User: The target is a helix-turn-helix protein from Bacillota, possibly a single domain of it: MKKDTYNVEGIEIEVEHIDRNDGNRERRLVAYQFKAIREQSGMNRKEFSEWLGIPYRTMQEWELGRRQMPDYVLRLIAYKVKMEKERGNL

The starting design is a 70-residue minibinder: FKELLEALDQGDANVSFEQFKAVLSAVPDAFIPGEREEAIESLYRLVMDVLEESPEFFIEFMKQFVRAAQ

Where do they meet?

Reply: A binder loop, including Ala30, Phe31, Ile32 and Glu35, covers target Arg57, Thr58, Trp62, Arg67 and Pro70. The binder's third and fourth helices lie against a largely hydrophobic surface that includes target Ile54, Tyr72, Val73, Leu76 and Tyr79. Every structure and effect on binding described here comes from computation, not experiment.

User: Taking this design as the parent, what does A30E+I32R do?

Reply: In the binder loop, Ala30 makes a backbone hydrogen bond to target Trp62 and touches Pro70, while Ile32 rests against target Arg57, Thr58, Glu61 and Arg67. The mutant ranks lower. It has no reliable pose, so its contacts are unknown. Charged side chains may suit these packed positions poorly, but neither edit can be singled out.

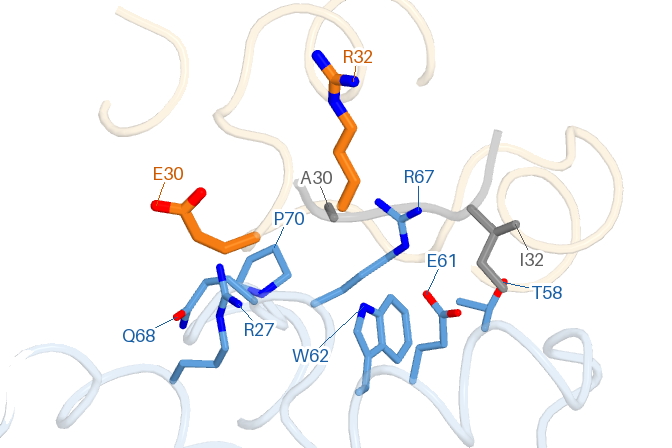
A30E+I32R overlaid on the parent's pose, with old side chains gray, new ones orange and target residues, including Trp62, Arg67 and Pro70, blue. Each close-up shows one of several predicted models, with close polar atoms joined by dashes; the text counts only contacts that most of the models share.

User: What about E35D+S54Y?

Reply: Binder Glu35, in the loop, forms a salt bridge with target Arg57 and a hydrogen bond to Thr58. Binder Ser54, in another loop, only grazes target Tyr79. The pair is predicted to diminish binding sharply, and the binder cannot be placed with confidence. Aspartate may fall short of its partners, or tyrosine may crowd its surroundings.

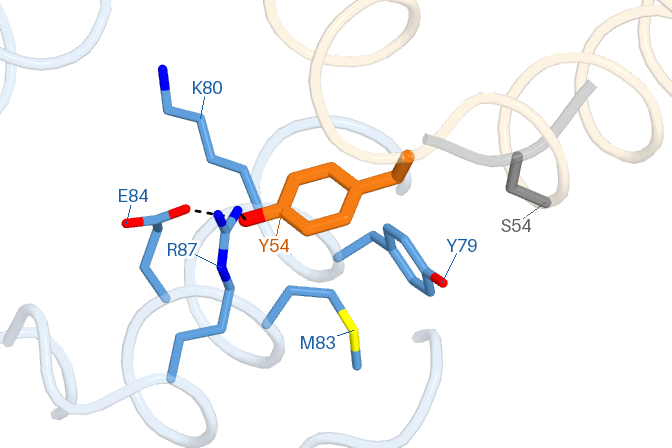
S54Y near target Tyr79, Lys80, Met83 and Arg87.

User: And V50A+E60S?

Reply: Val50, on binder helix 3, contacts target Leu76 and Tyr79; Glu60, on binder helix 4, has no consistent target partner. This mutant is a better predicted binder and becomes the parent. Ala50 keeps the contact with target Tyr79, and Ser60 hydrogen-bonds to target Arg75. The gain could come from that bond, an easier fit for alanine, or both.

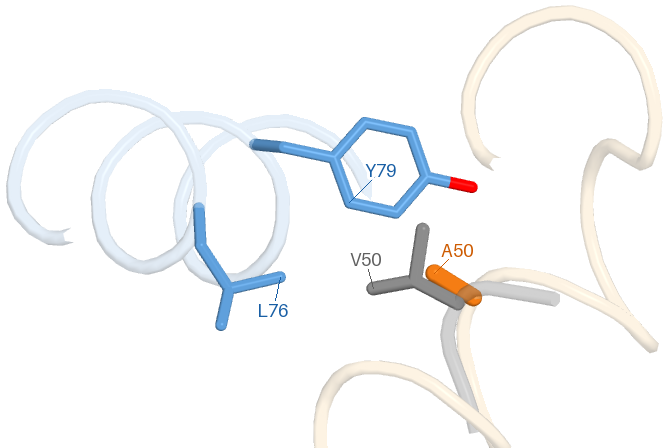
V50A beside target Leu76 and Tyr79.

User: How does L43G fare?

Reply: Leu43, on binder helix 3, sits against target Val73. Glycine is predicted to destabilize the complex greatly, and no dependable pose emerges. Removing the side chain probably leaves a hydrophobic gap, and glycine's flexibility may also loosen the helix.

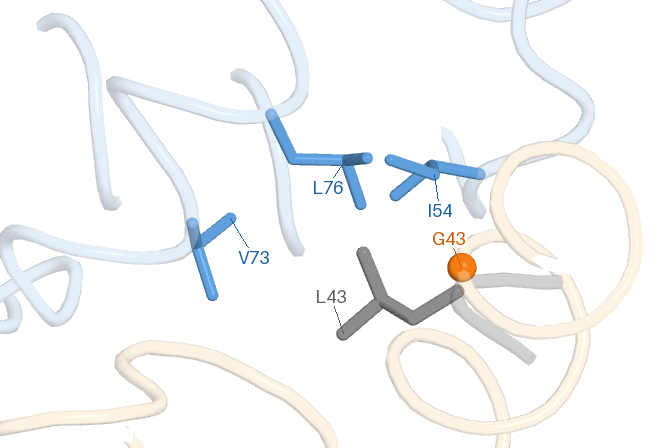
L43G overlaid on the parent's pose, near target Ile54, Val73 and Leu76.

User: What happens with F31Y?

Reply: Phe31, in the binder loop, lies against target Trp62 and hydrogen-bonds through its backbone to target Arg67. The mutant ranks far lower. With no trustworthy pose the cause is uncertain, but tyrosine adds only a hydroxyl, which may lack room or a polar partner here.

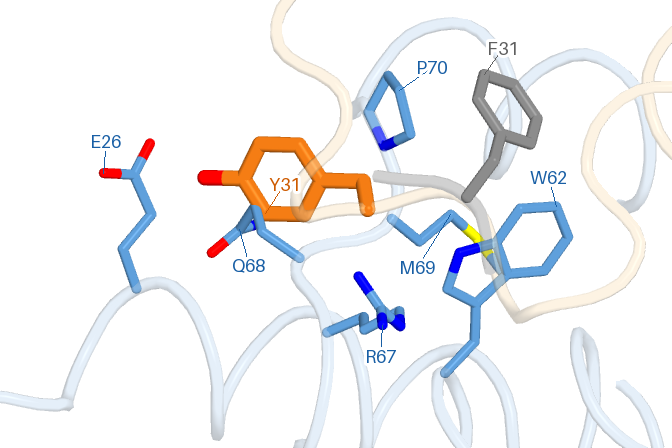
F31Y overlaid on the parent's pose, near target Trp62, Arg67 and Met69.

User: And A30H?

Reply: Binder Ala30 tucks its methyl group against target Pro70, with its backbone bonded to target Trp62. Histidine makes a much poorer predicted binder, whose placement is unresolved. The ring may be too large for a spot where the loop runs so close to the target.

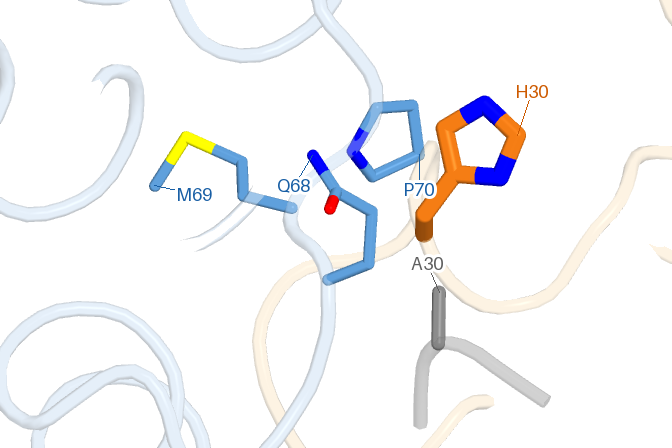
A30H overlaid on the parent's pose, near target Gln68, Met69 and Pro70.

User: What does V27E do?

Reply: Val27, in the binder loop, hardly reaches target Pro70 and Tyr72. The edit is predicted to stabilize the complex and joins the parent. Glu27 packs against both residues and hydrogen-bonds to the tyrosine, probably because it offers more length and a polar tip. Elsewhere, binder Asp29 gains a backbone-to-backbone hydrogen bond with target Gln68, and binder Leu43 meets target Ile54.

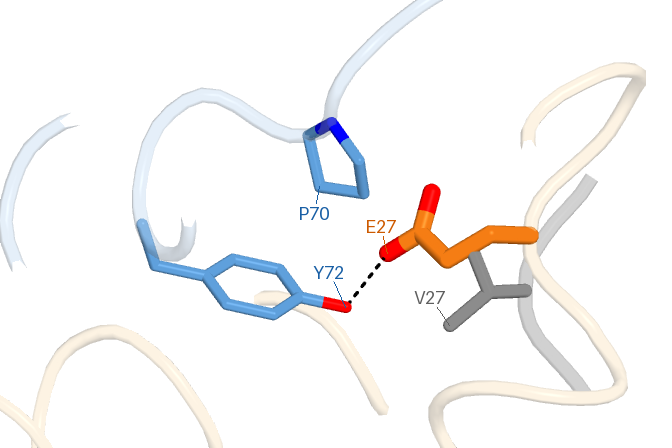
V27E beside target Pro70 and Tyr72.

User: How about A68E?

Reply: Ala68, near the end of binder helix 4, rests on target Tyr72. This mutant ranks lower than the parent. Glu68 only brushes the ring, and binder Asp29, Leu43 and Phe57 lose contacts with target Gln68, Ile54 and Arg75, respectively. A small nonpolar group seems to fit this spot better than a carboxylate.

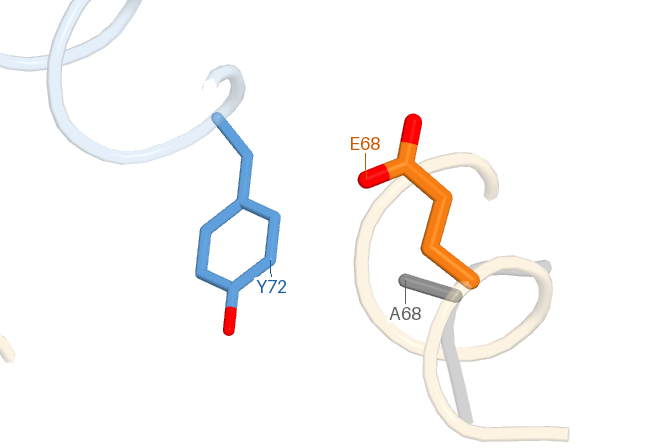
A68E beside target Tyr72.

User: What about F65M?

Reply: Phe65, on binder helix 4, also contacts target Tyr72. Predicted binding is essentially unchanged, so the parent stays. Met65 still touches the tyrosine, suggesting that an aromatic ring is unnecessary. Binder Leu46 gains contact with target Ile54 as Leu43 loses it, while binder Glu35 loses a bond to the backbone of target Thr58 and binder Gln64 stops packing against target Tyr72.

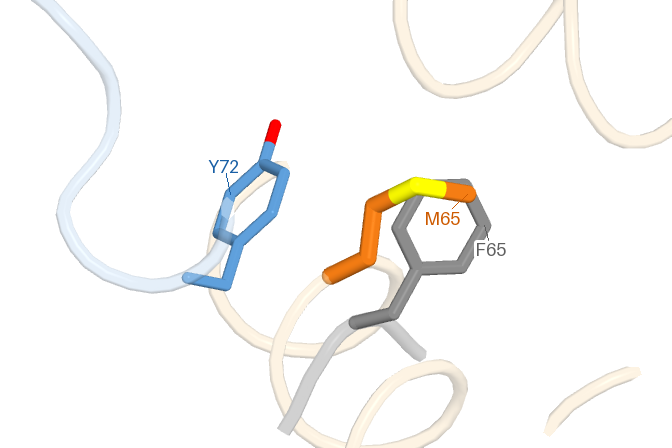
F65M beside target Tyr72.

User: And E53V?

Reply: Glu53, on binder helix 3, forms salt bridges with target Lys80 and Arg87 and a hydrogen bond to target Tyr79. Valine is predicted to diminish binding. It touches target Met83 instead, which apparently cannot make up for removing an acid from beside two basic residues.

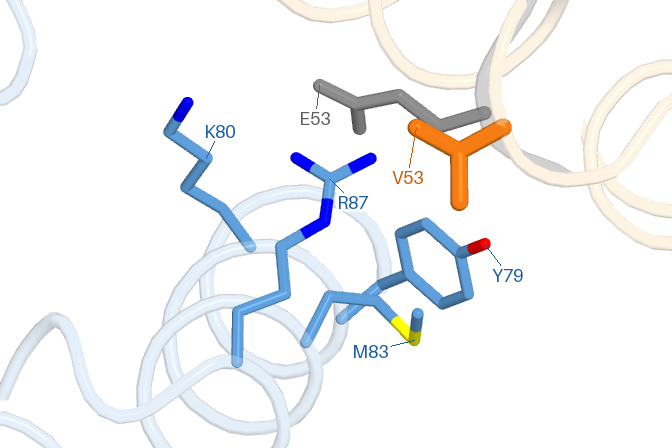
E53V among target Tyr79, Lys80, Met83 and Arg87.

User: How does Q64D compare?

Reply: In the parent, Gln64 on helix 4 hydrogen-bonds to target Asp71 and Arg75 and leans on Tyr72. The mutant ranks about level and is not carried forward. Asp64 forms a salt bridge with target Arg75, which plausibly offsets the contacts given up.

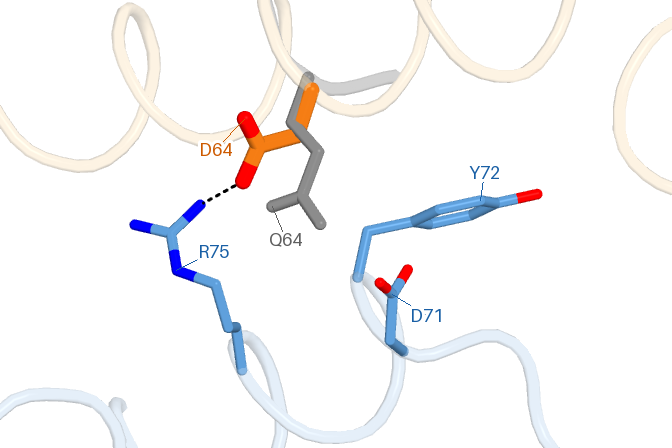
Q64D near target Asp71, Tyr72 and Arg75.

User: What does P33E+Q64P do?

Reply: Pro33, in the binder loop, just skims target Arg67, while binder Gln64 engages target Asp71, Tyr72 and Arg75. Together the edits are predicted to destabilize the complex severely. Neither new residue holds a target contact, and binder Phe57 and Ser60 lose target Arg75 while binder Ala68 loses target Tyr72. Those losses would fit proline distorting helix 4, though removing the loop's proline may matter too.

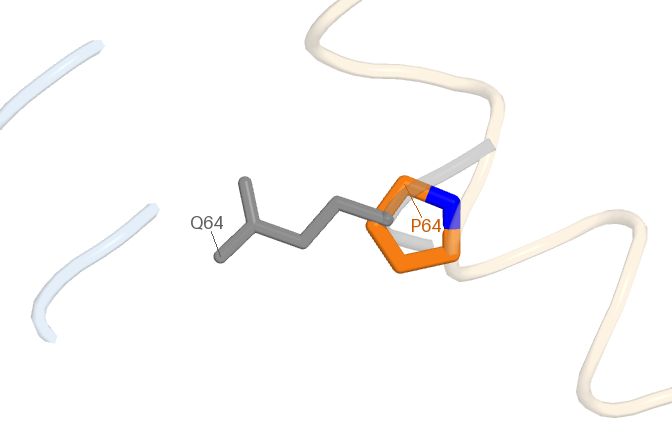
Q64P, with the parent overlaid on the mutant's pose and no target residue close enough to draw.

User: What about I32V+E35M?

Reply: In the parent's loop, Ile32 contacts target Arg57, Glu61 and Arg67, and Glu35 hydrogen-bonds to the side chain and backbone of target Thr58. The result is a far poorer predicted binder. The pose shifts, putting Val32 on target Pro70 and Met35 on target Trp62. Binder Arg36 ends up near the like charge of target Arg57, and binder Glu27 loses its bond to target Tyr72. One or both original residues probably keep the loop in register.

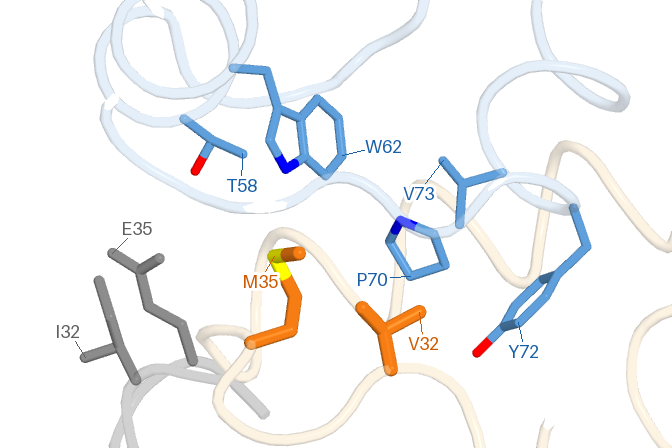
I32V+E35M, with the parent overlaid on the mutant's pose, near target Thr58, Trp62 and Pro70.

User: And E35D alone?

Reply: Binder Glu35 reaches from the loop to target Thr58. Shortening it by one carbon is predicted to diminish binding greatly. Asp35 touches target Pro55 instead, and binder Asp29 loses its salt bridges with target Arg27 and Arg67 and its backbone bond with Gln68. Since the charge is unchanged, reach seems to be what matters. This edit might also account for the E35D+S54Y result, although that mutant has a different parent.

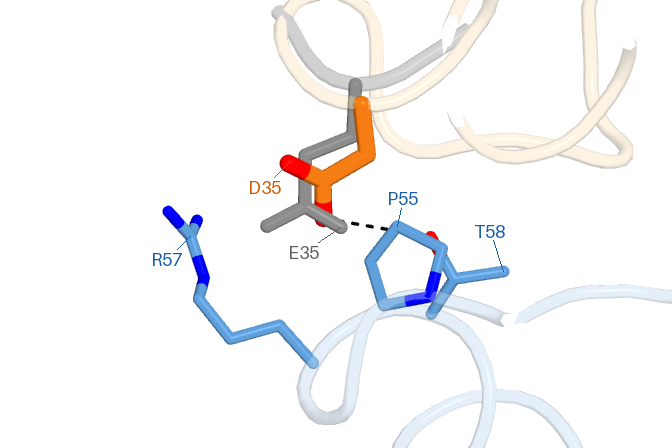
E35D near target Pro55, Arg57 and Thr58.

User: How does A30V fare?

Reply: Binder Ala30 still touches target Pro70 and bonds through its backbone to target Trp62. Valine ranks about the same, and the parent keeps alanine. Val30 preserves both contacts and adds packing against the tryptophan, but binder Glu27 no longer packs against target Pro70 and Tyr72. A little more nonpolar bulk appears tolerable, with gains and losses cancelling.

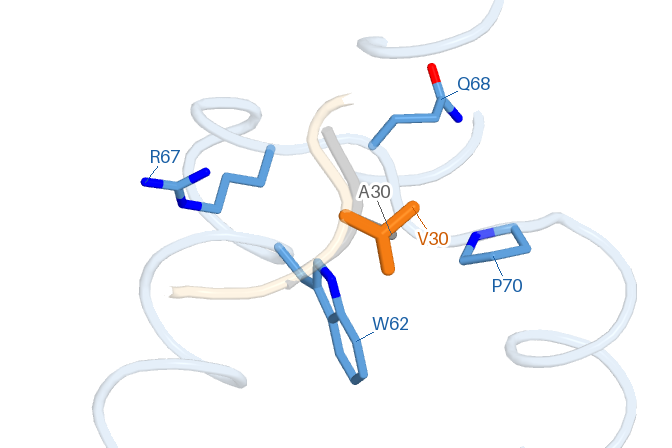
A30V near target Trp62, Arg67, Gln68 and Pro70.

User: What happens with F65A?

Reply: Phe65, on binder helix 4, lies against target Tyr72. Alanine is predicted to boost binding substantially, and the edit is kept. Ala65 still touches the tyrosine, and binder Leu46 gains target Ile54. However, binder Ser42, Glu53 and Ser60 lose polar links to target Gly53, Lys80 and Arg75, respectively, so the contacts do not readily explain the gain. Perhaps alanine lets the helix settle in a way that the larger phenylalanine and methionine do not.

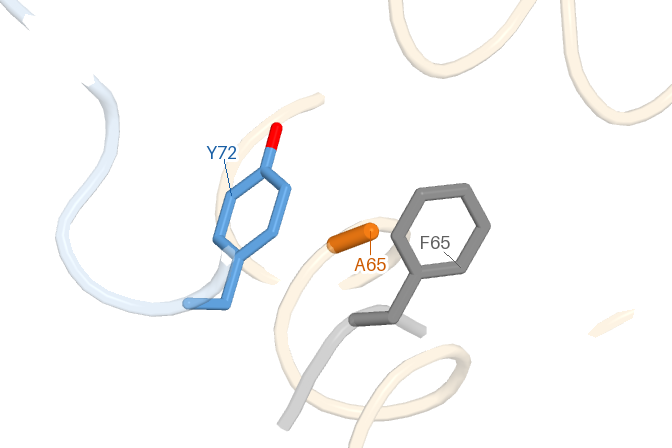
F65A beside target Tyr72.

User: Which design ranks highest overall?

Reply: V27E+V50A+E60S+F65A ranks far higher than the start and has a confidently predicted interface. Its sequence is: FKELLEALDQGDANVSFEQFKAVLSAEPDAFIPGEREEAIESLYRLVMDALEESPEFFISFMKQAVRAAQ

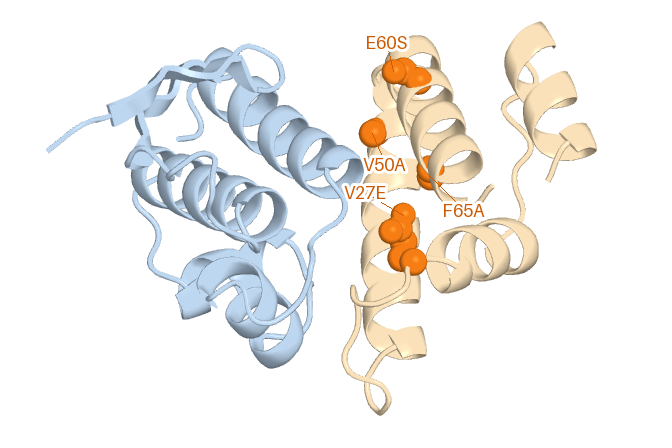
The final complex, with the target pale blue, the binder pale orange and side chains that differ from the start as orange spheres.

User: What does this target want from a binder?

Reply: The predictions favor a closely fitted loop with well-placed acids. Binder Glu35 reaches target Arg57 and Thr58, Asp29 pairs with target Arg27 and Arg67, and Glu27 bonds to target Tyr72. Between them, the loop does best with alanine or valine at 30 and phenylalanine at 31, against target Trp62. Binder Ile32 adds packing, though it is never changed alone.

On the helices, they favor hydrophobic binder Leu43, Leu46, Phe57 and Phe61 over the surface around target Ile54, Val73 and Leu76; of these, only Leu43 is probed by an edit. Binder Glu53 supplies an acid for target Arg87, and alanines at binder 65 and 68 suit target Tyr72. Binder Ala50 and Ser60 are supported only as a pair.

In the binder, the predictions argue against shortening Glu35, adding a hydroxyl to Phe31, histidine at 30, glycine at 43, valine at 53 and glutamate at 68. Proline within helix 4 is probably best avoided too.